# Side-chain replacements in a minibinder for IscR

The target is the HTH-type transcriptional regulator IscR from Citrobacter.

Target sequence: MNISDKHSVAMDLLASISEGRISLGTVAEQKGVSLSSLEHLAAALRRGGMVRSTRGPGGGYELTRPLSEIKLVELLKTVGMNEQGHKSVLFKAILHNLGGVTVAQALTTANS

Starting minibinder: SPETPAQRKYREAVEEALRLMAKVLLAVKDPEEVPEEDAEFLADTLKLLEKDPSDSPEIIEALEKFNAKLREIYEKAVA

A model of the two together, with the target as the first chain:
């Protein structure tokens, strides 16, 4: 997976966490993504209130609410758009029109 | 009250449009790789759809053309 695709990695991370509390090391191994990239994304997701971390044995990351309650636009705002996506009139218009789409719905679309 | 066939077709086309827009947004790394004429067509169609959110045959046809173009862009991006 291309590391420059931080939104796609963030979607994968949330999907992995949604199945239960999991460490970033396990996600990195399962998805073939660098641990440092996951650490940066997880920090952003935690600041955005989508995940929380638990320290100690059996710890890891878990969702603060179901993926069906997290808006895709909220996720994209939290992890930021790349500079070209931010400048694109088309992509700005697309983001405006995705207001009700959830991360759960977007993951279903990505897997089909 | 029951949904009419036109209402169903409109709703399904809108749902497909939302799905395809999300797929394009996540898959296209460089928006400048989208041909300018395609970007203009898509942006103009979004303006039309915002202005007239109806299940008219004209709007449904515009949605279907919009969805076909998004699918083409997505397939090129993941090829």
């Amino acid at each position: 997976m291309n590391i420059s695709d931080k939104h796609s990695v963030a979607m994968d991370l949330l999907a992995s966490i949604s199945e239960g509390r999991i460490s970033l090391g396990t996600v990195a191994e399962q998805k073939g993504v660098s641990l440092s990239s996951l650490e940066h994304l997880a920090a952003a997701l935690r600041r955005g209130g989508m995940v929380r971390s638990t320290r100690g044995p059996g710890g890891g990351y878990e969702l603060t609410r179901p993926l069906s309650e997290i808006k895709l636009v909220e996720l994209l705002k939290t992890v930021g758009m790349n500079e070209q996506g931010h400048k694109s009139v088309l992509f700005k218009a697309i983001l405006h029109n995705l207001g009700g789409v959830t991360v759960a719905q977007a993951l279903t679309t990505a897997n089909s | 009250s029951p949904e009419t066939p036109a209402q169903r077709k409109y709703r399904e086309a809108v749902e497909e449009a939302l799905r395809l827009m999300a797929k394009v947004l996540l898959a296209v790394k460089d928006p400048e790789e989208v041909p300018e004429e395609d970007a203009e067509f898509l942006a103009d169609t979004l303006k039309l759809l915002e202005k007239d959110p109806s299940d008219s045959p004209e709007i449904i046809e515009a949605l279907e053309k919009f969805n076909a173009k998004l699918r083409e862009i997505y397939e090129k991006a993941v090829a």

Nothing here is measured in a laboratory: all structures and outcomes are computed predictions.

## Candidate 1: M21W

With M21W, the binder is predicted to bind more weakly than the starting design, which remains the baseline. The replacement trades a flexible methionine in the binder's first helix for a large, rigid ring system. Neither design is placed reliably on the target, so contacts cannot explain the result.

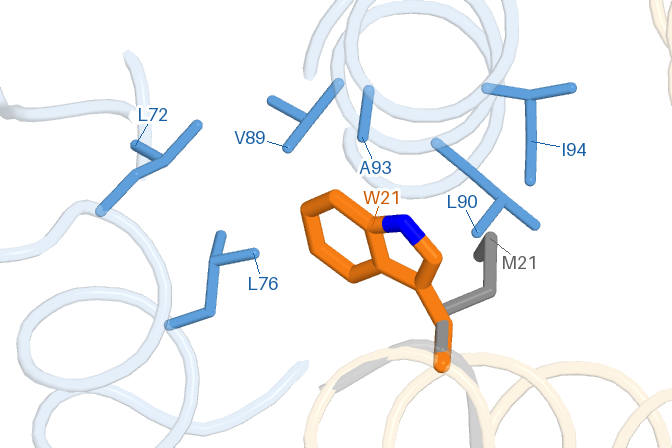
M21W near target Leu90, Ala93 and Ile94, with the old binder laid onto the new pose, the old side chain gray, the new one orange and target residues blue. These views use one predicted model apiece and draw its polar contacts as dashes; the discussion ignores those that don't recur across predictions.

## Candidate 2: A22G

The modelled interaction gets weaker with A22G, and the replacement is dropped. Glycine removes a methyl group from the first helix and frees the backbone, which may make the helix less stable. This inference rests on general chemistry, since the docking is uncertain both before and after.

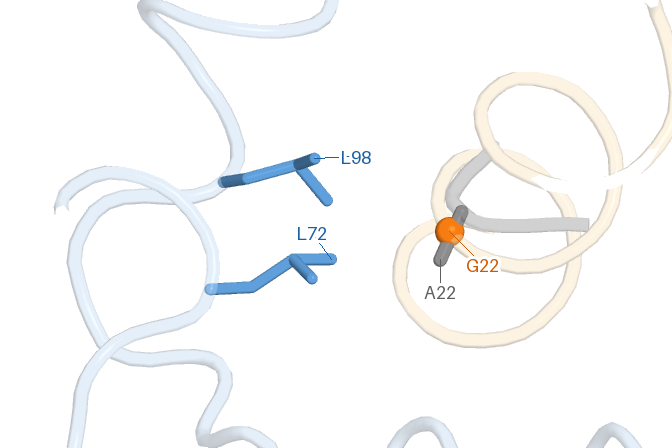
A22G beside target Leu72 and Leu98.

## Candidate 3: M21F

The M21F candidate is predicted to bind more weakly, so methionine stays. Again there is no dependable arrangement to inspect. Both aromatic replacements at binder position 21 do worse, which suggests that a slim, flexible chain suits it better than a ring.

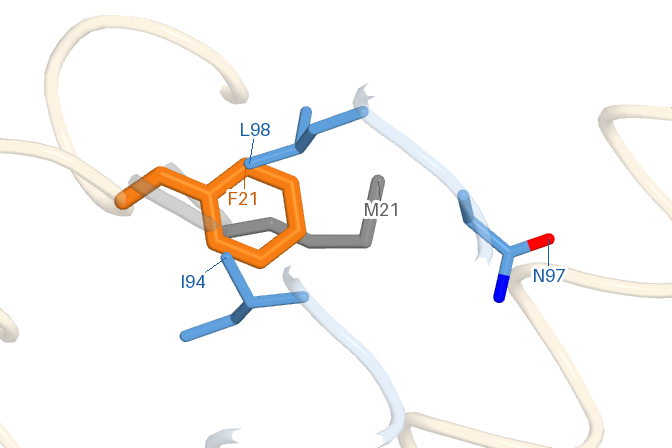
M21F with target Ile94, Asn97 and Leu98.

## Candidate 4: L18F

L18F leaves predicted binding about the same and is not kept. One hydrophobic side chain on the first helix gives way to a larger one, and the binder's position on the target remains unresolved.

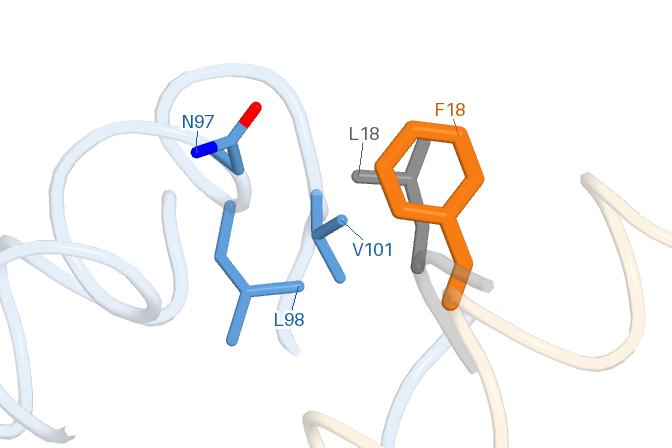
L18F near target Asn97, Leu98 and Val101.

## Candidate 5: L18Q

With L18Q, the modelled interaction gets much stronger, and this candidate becomes the baseline. The binder now has a defined position, with its Gln18 resting against Leu98 and Val101 in a target loop.

Glutamine has methylene groups that can meet nonpolar neighbours and an amide tip that is comfortable in water. It may therefore suit a partly exposed site better than leucine or phenylalanine, although this contact alone does not explain so large a gain.

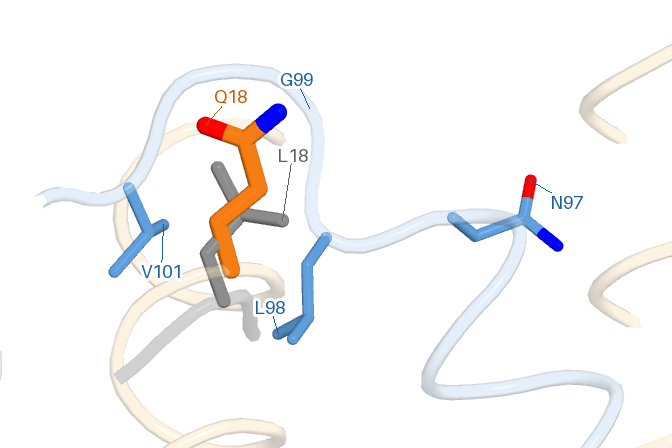
L18Q alongside target Asn97, Leu98, Gly99 and Val101.

## Candidate 6: P31S

P31S weakens the modelled interaction and is set aside. In the baseline, Pro31 lies in the loop after the binder's first helix and touches target Gln84, Ser88 and Phe91. Serine makes no lasting contact, and the binder shifts on the target. Proline probably contributes both a small nonpolar surface and a restricted backbone that shapes the loop.

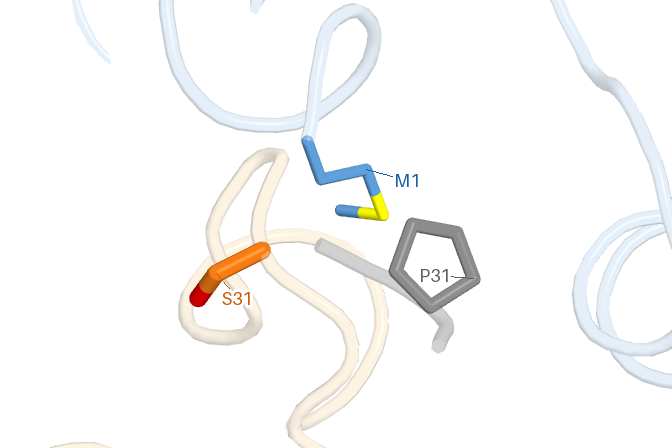
P31S and target Met1, with the old binder superimposed on the new pose.

## Candidate 7: K23T

Predicted binding is essentially unchanged by K23T, so the baseline keeps its lysine. Binder Lys23, on the first helix, lies against target Thr109, whereas the shorter threonine has no consistent partner. That contact seems to contribute little in this design.

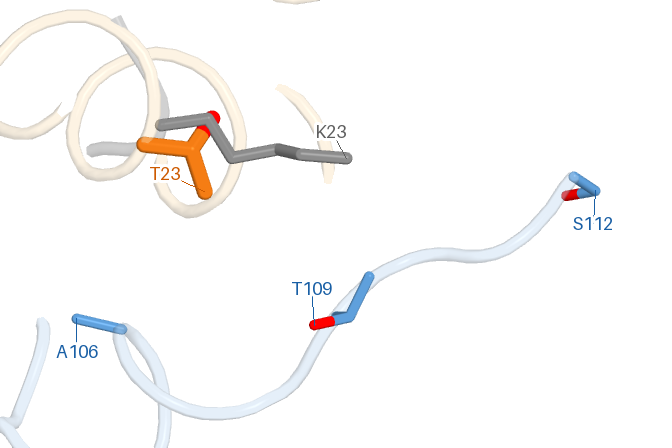
K23T with target Ala106, Thr109 and Ser112.

## Candidate 8: R19N/L42V

The R19N/L42V candidate is predicted to bind more tightly, and both replacements enter the baseline. On the binder's first helix, Arg19 only grazes target Thr109, while the shorter, neutral Asn19 settles against it. On the second helix, Val42 meets target Leu90 just as leucine does. Elsewhere, target Ile94 gains binder Val24 as a partner and loses binder Leu46.

A closer fit at target Thr109 is a plausible benefit, but the replacements arrive together and neither can be credited alone.

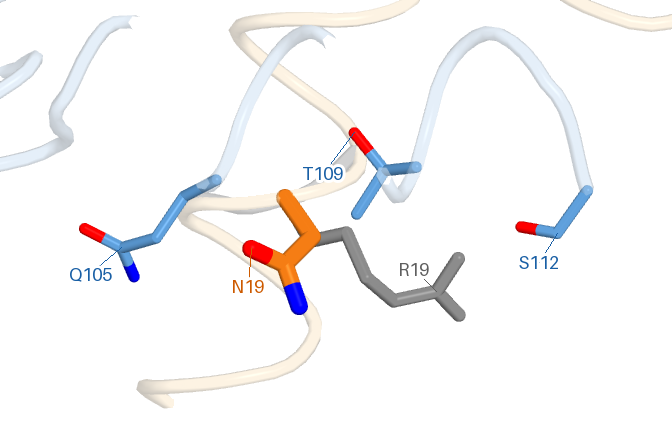
R19N near target Gln105, Thr109 and Ser112.

## Candidate 9: A22Y

A22Y makes little difference to the modelled interaction and is not carried forward. Binder Ala22 only brushes target Leu72, Leu98, Val101 and Ala106. Tyrosine reaches further, lying against target His7 and Leu72 and forming a hydrogen bond to the histidine.

Binder Met21 and Leu25 also pick up target Leu98 and Met81, respectively, while binder Lys23 leaves target Thr109 and binder Leu26 leaves target Met11. These changes may cancel out: a new hydrogen bond has to be weighed against what moves around it.

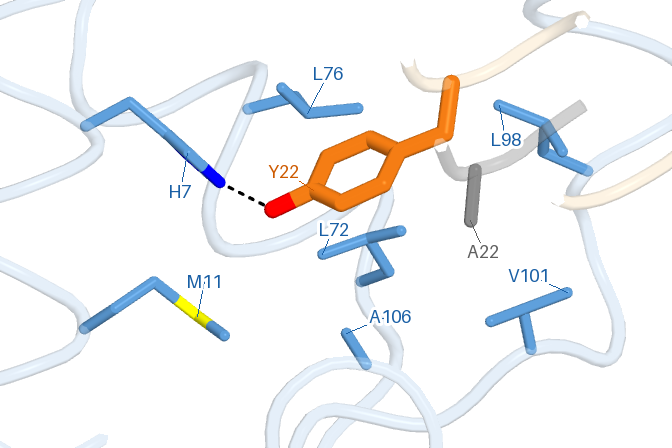
A22Y among target His7, Met11, Leu72 and Leu98.

## Candidate 10: V34F/A43I

With V34F/A43I, predicted binding stays about level, and the baseline stands. In the binder's loop, Phe34 keeps valine's contact with target Leu90 and adds target Lys87, to which its backbone forms a hydrogen bond. On the second helix, Ala43 scarcely reaches target Val89 and Ala93, whereas Ile43 sits against target Val89 and Leu90.

Binder Glu32 and Glu36 gain hydrogen bonds to target His86, and binder Gln18 trades target Val101 for Leu98. Binder Val24 and Pro31 lose target Ile94 and Ser88, respectively. Both replacements could be neutral, or one could offset the other.

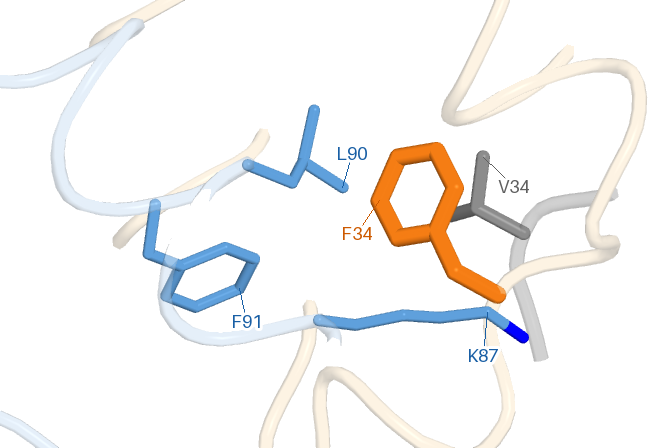
V34F beside target Lys87, Leu90 and Phe91.

## Candidate 11: L25G

The L25G candidate is predicted to bind far more weakly and is rejected. Binder Leu25 projects from the first helix into a hydrophobic patch formed by target Leu76, Phe91, Ile94 and Leu95. With glycine there, the binder no longer docks in a reliable way. The leucine probably acts as an anchor by shielding this patch from water, and glycine may also loosen the helix.

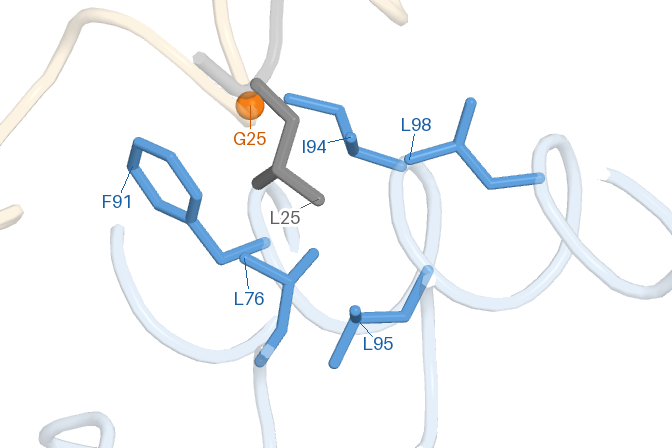
L25G with target Leu76, Phe91, Ile94, Leu95 and Leu98.

## Candidate 12: A43M

A43M strengthens the modelled interaction and joins the baseline. Where binder Ala43 only skims the target, Met43 lies against target Val89 and Leu90. Binder Lys29, Pro31 and Glu32 also gain contacts with target Ser4, Lys87 and Gly85, respectively, while binder Val24 loses target Ile94.

A longer nonpolar side chain plausibly covers this face of the target helix better. Isoleucine reaches the same residues with no net gain, so methionine's flexibility may matter, but the accompanying V34F clouds that comparison.

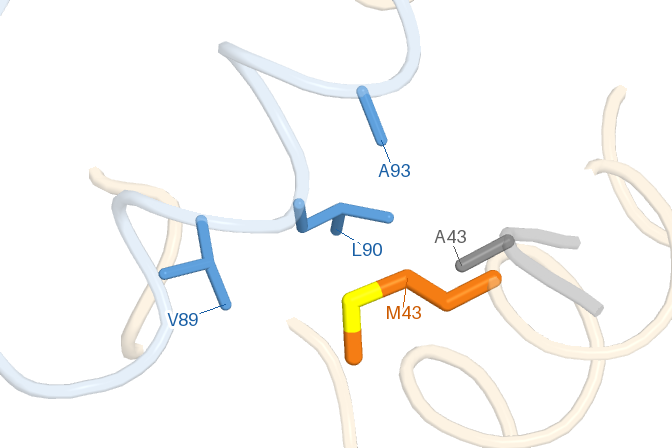
A43M next to target Val89, Leu90 and Ala93.

## Candidate 13: K29M/M43E

The modelled interaction gets much weaker with K29M/M43E, and neither replacement is kept. In the binder's loop, Met29 still touches target Ser4 but cannot form lysine's salt bridge with target Asp5. Binder Glu43 keeps target Val89 and exchanges target Leu90 for Ala93, bringing a charge to a nonpolar surface.

Binder Pro31 loses target Lys87, and binder Glu32 loses both target Gly85 and its hydrogen bond to the backbone of target His86. Binder Val24 regains target Ile94, and the backbone of binder Val28 forms a hydrogen bond to target Ser4. The missing salt bridge, the cost of taking a carboxylate out of water, or both could account for the decline.

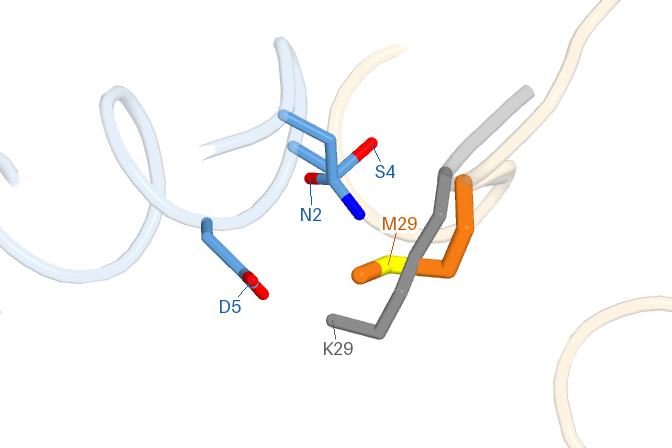
K29M near target Asn2, Ser4 and Asp5.

## Candidate 14: L25G

Applied to the baseline that now carries Met43, L25G again makes predicted binding far weaker and is discarded. Here binder Leu25 touches target Leu98 as well as Leu76, Phe91, Ile94 and Leu95, and without it the placement becomes uncertain. The added contact on the second helix apparently cannot substitute for this leucine.

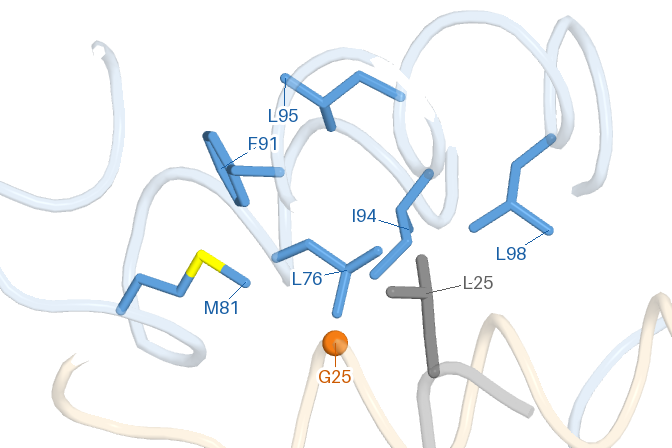
L25G among target Leu76, Met81, Phe91, Ile94, Leu95 and Leu98.

## Candidate 15: E36D/V42L

With E36D/V42L, the binder is predicted to bind more tightly, giving a new baseline. On its second helix, Glu36 forms a hydrogen bond to target His86 and a salt bridge with target Lys87; the shorter Asp36 keeps only the salt bridge. Binder position 42 returns to leucine and still meets target Leu90. Binder Val24 and Val34 gain target Phe91, and binder Ala39 gains target Lys87, while binder Val34 and Leu46 lose target Leu90 and Ile94, respectively.

The shorter acid may draw the binder closer around target Lys87, but its effect is not isolated. Position 42 has changed in opposite directions in two favorable pairs, so neither leucine nor valine is shown to be preferable.

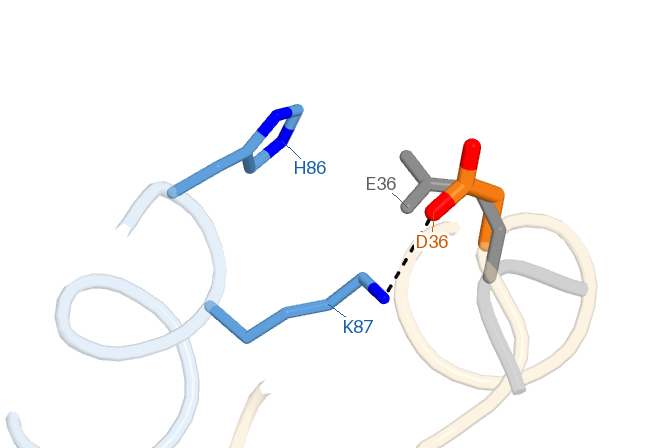
E36D with target His86 and Lys87.

## Candidate 16: D36P

D36P makes the modelled interaction much weaker, so aspartate stays. Binder Pro36 has no persistent contact with the target, and the salt bridge with target Lys87 disappears. Binder Leu25, Lys29 and Pro31 lose target Leu76, Ser4 and Lys87, respectively. New contacts link binder Leu26 to target His7, binder Pro31 to target Gln84, and the backbone of binder Lys29 to target Asn82.

Losing the charge pair is a likely cause, though proline also restricts the backbone and may reshape this part of the second helix.

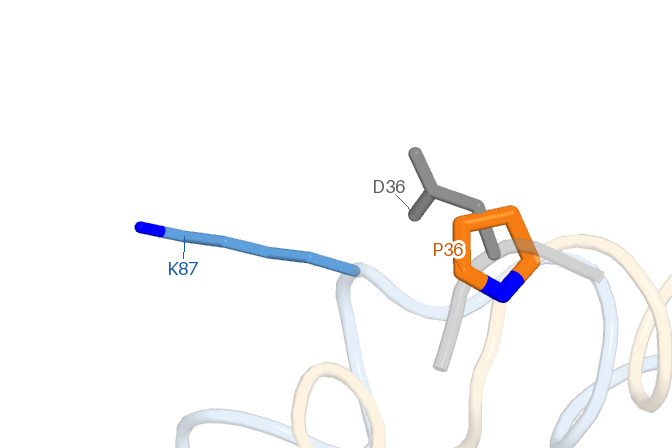
D36P beside target Lys87.

## The final design: L18Q/R19N/E36D/A43M

Candidate 15 is the best of the series. It is predicted to bind far more tightly than the starting design, and its interface is modelled with confidence.

Final sequence: SPETPAQRKYREAVEEAQNLMAKVLLAVKDPEEVPDEDAEFLMDTLKLLEKDPSDSPEIIEALEKFNAKLREIYEKAVA

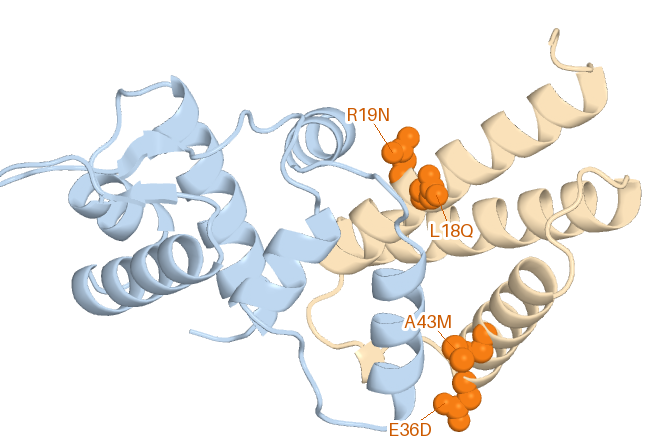
The whole final complex, with the target pale blue, the binder pale orange and the side chains that differ from the start as orange spheres.

## What this target wants from a binder

The predictions favor a hydrophobic centre built on binder Leu25, which covers target Leu76, Phe91, Ile94, Leu95 and Leu98. Along the same helix, they prefer flexible Met21 against target Ile94 and Asn97, and polar Gln18 beside target Leu98.

On the second helix, they favor nonpolar side chains facing target Leu90: methionine at binder position 43, with leucine or valine tolerated at 42. Target Lys87 is a second focus, met by a salt bridge from binder Asp36, the ring of binder Pro31 and hydrogen bonds from binder Glu32 and the backbone of Val34.

In the binder, the predictions argue against glycine at 22 or 25, aromatic rings at 21, serine at 31 and proline at 36. They also disfavor removing the positive charge at 29 while placing an acid at 43. Extra bulk at 22, or at 34 together with isoleucine at 43, makes new contacts without a predicted gain.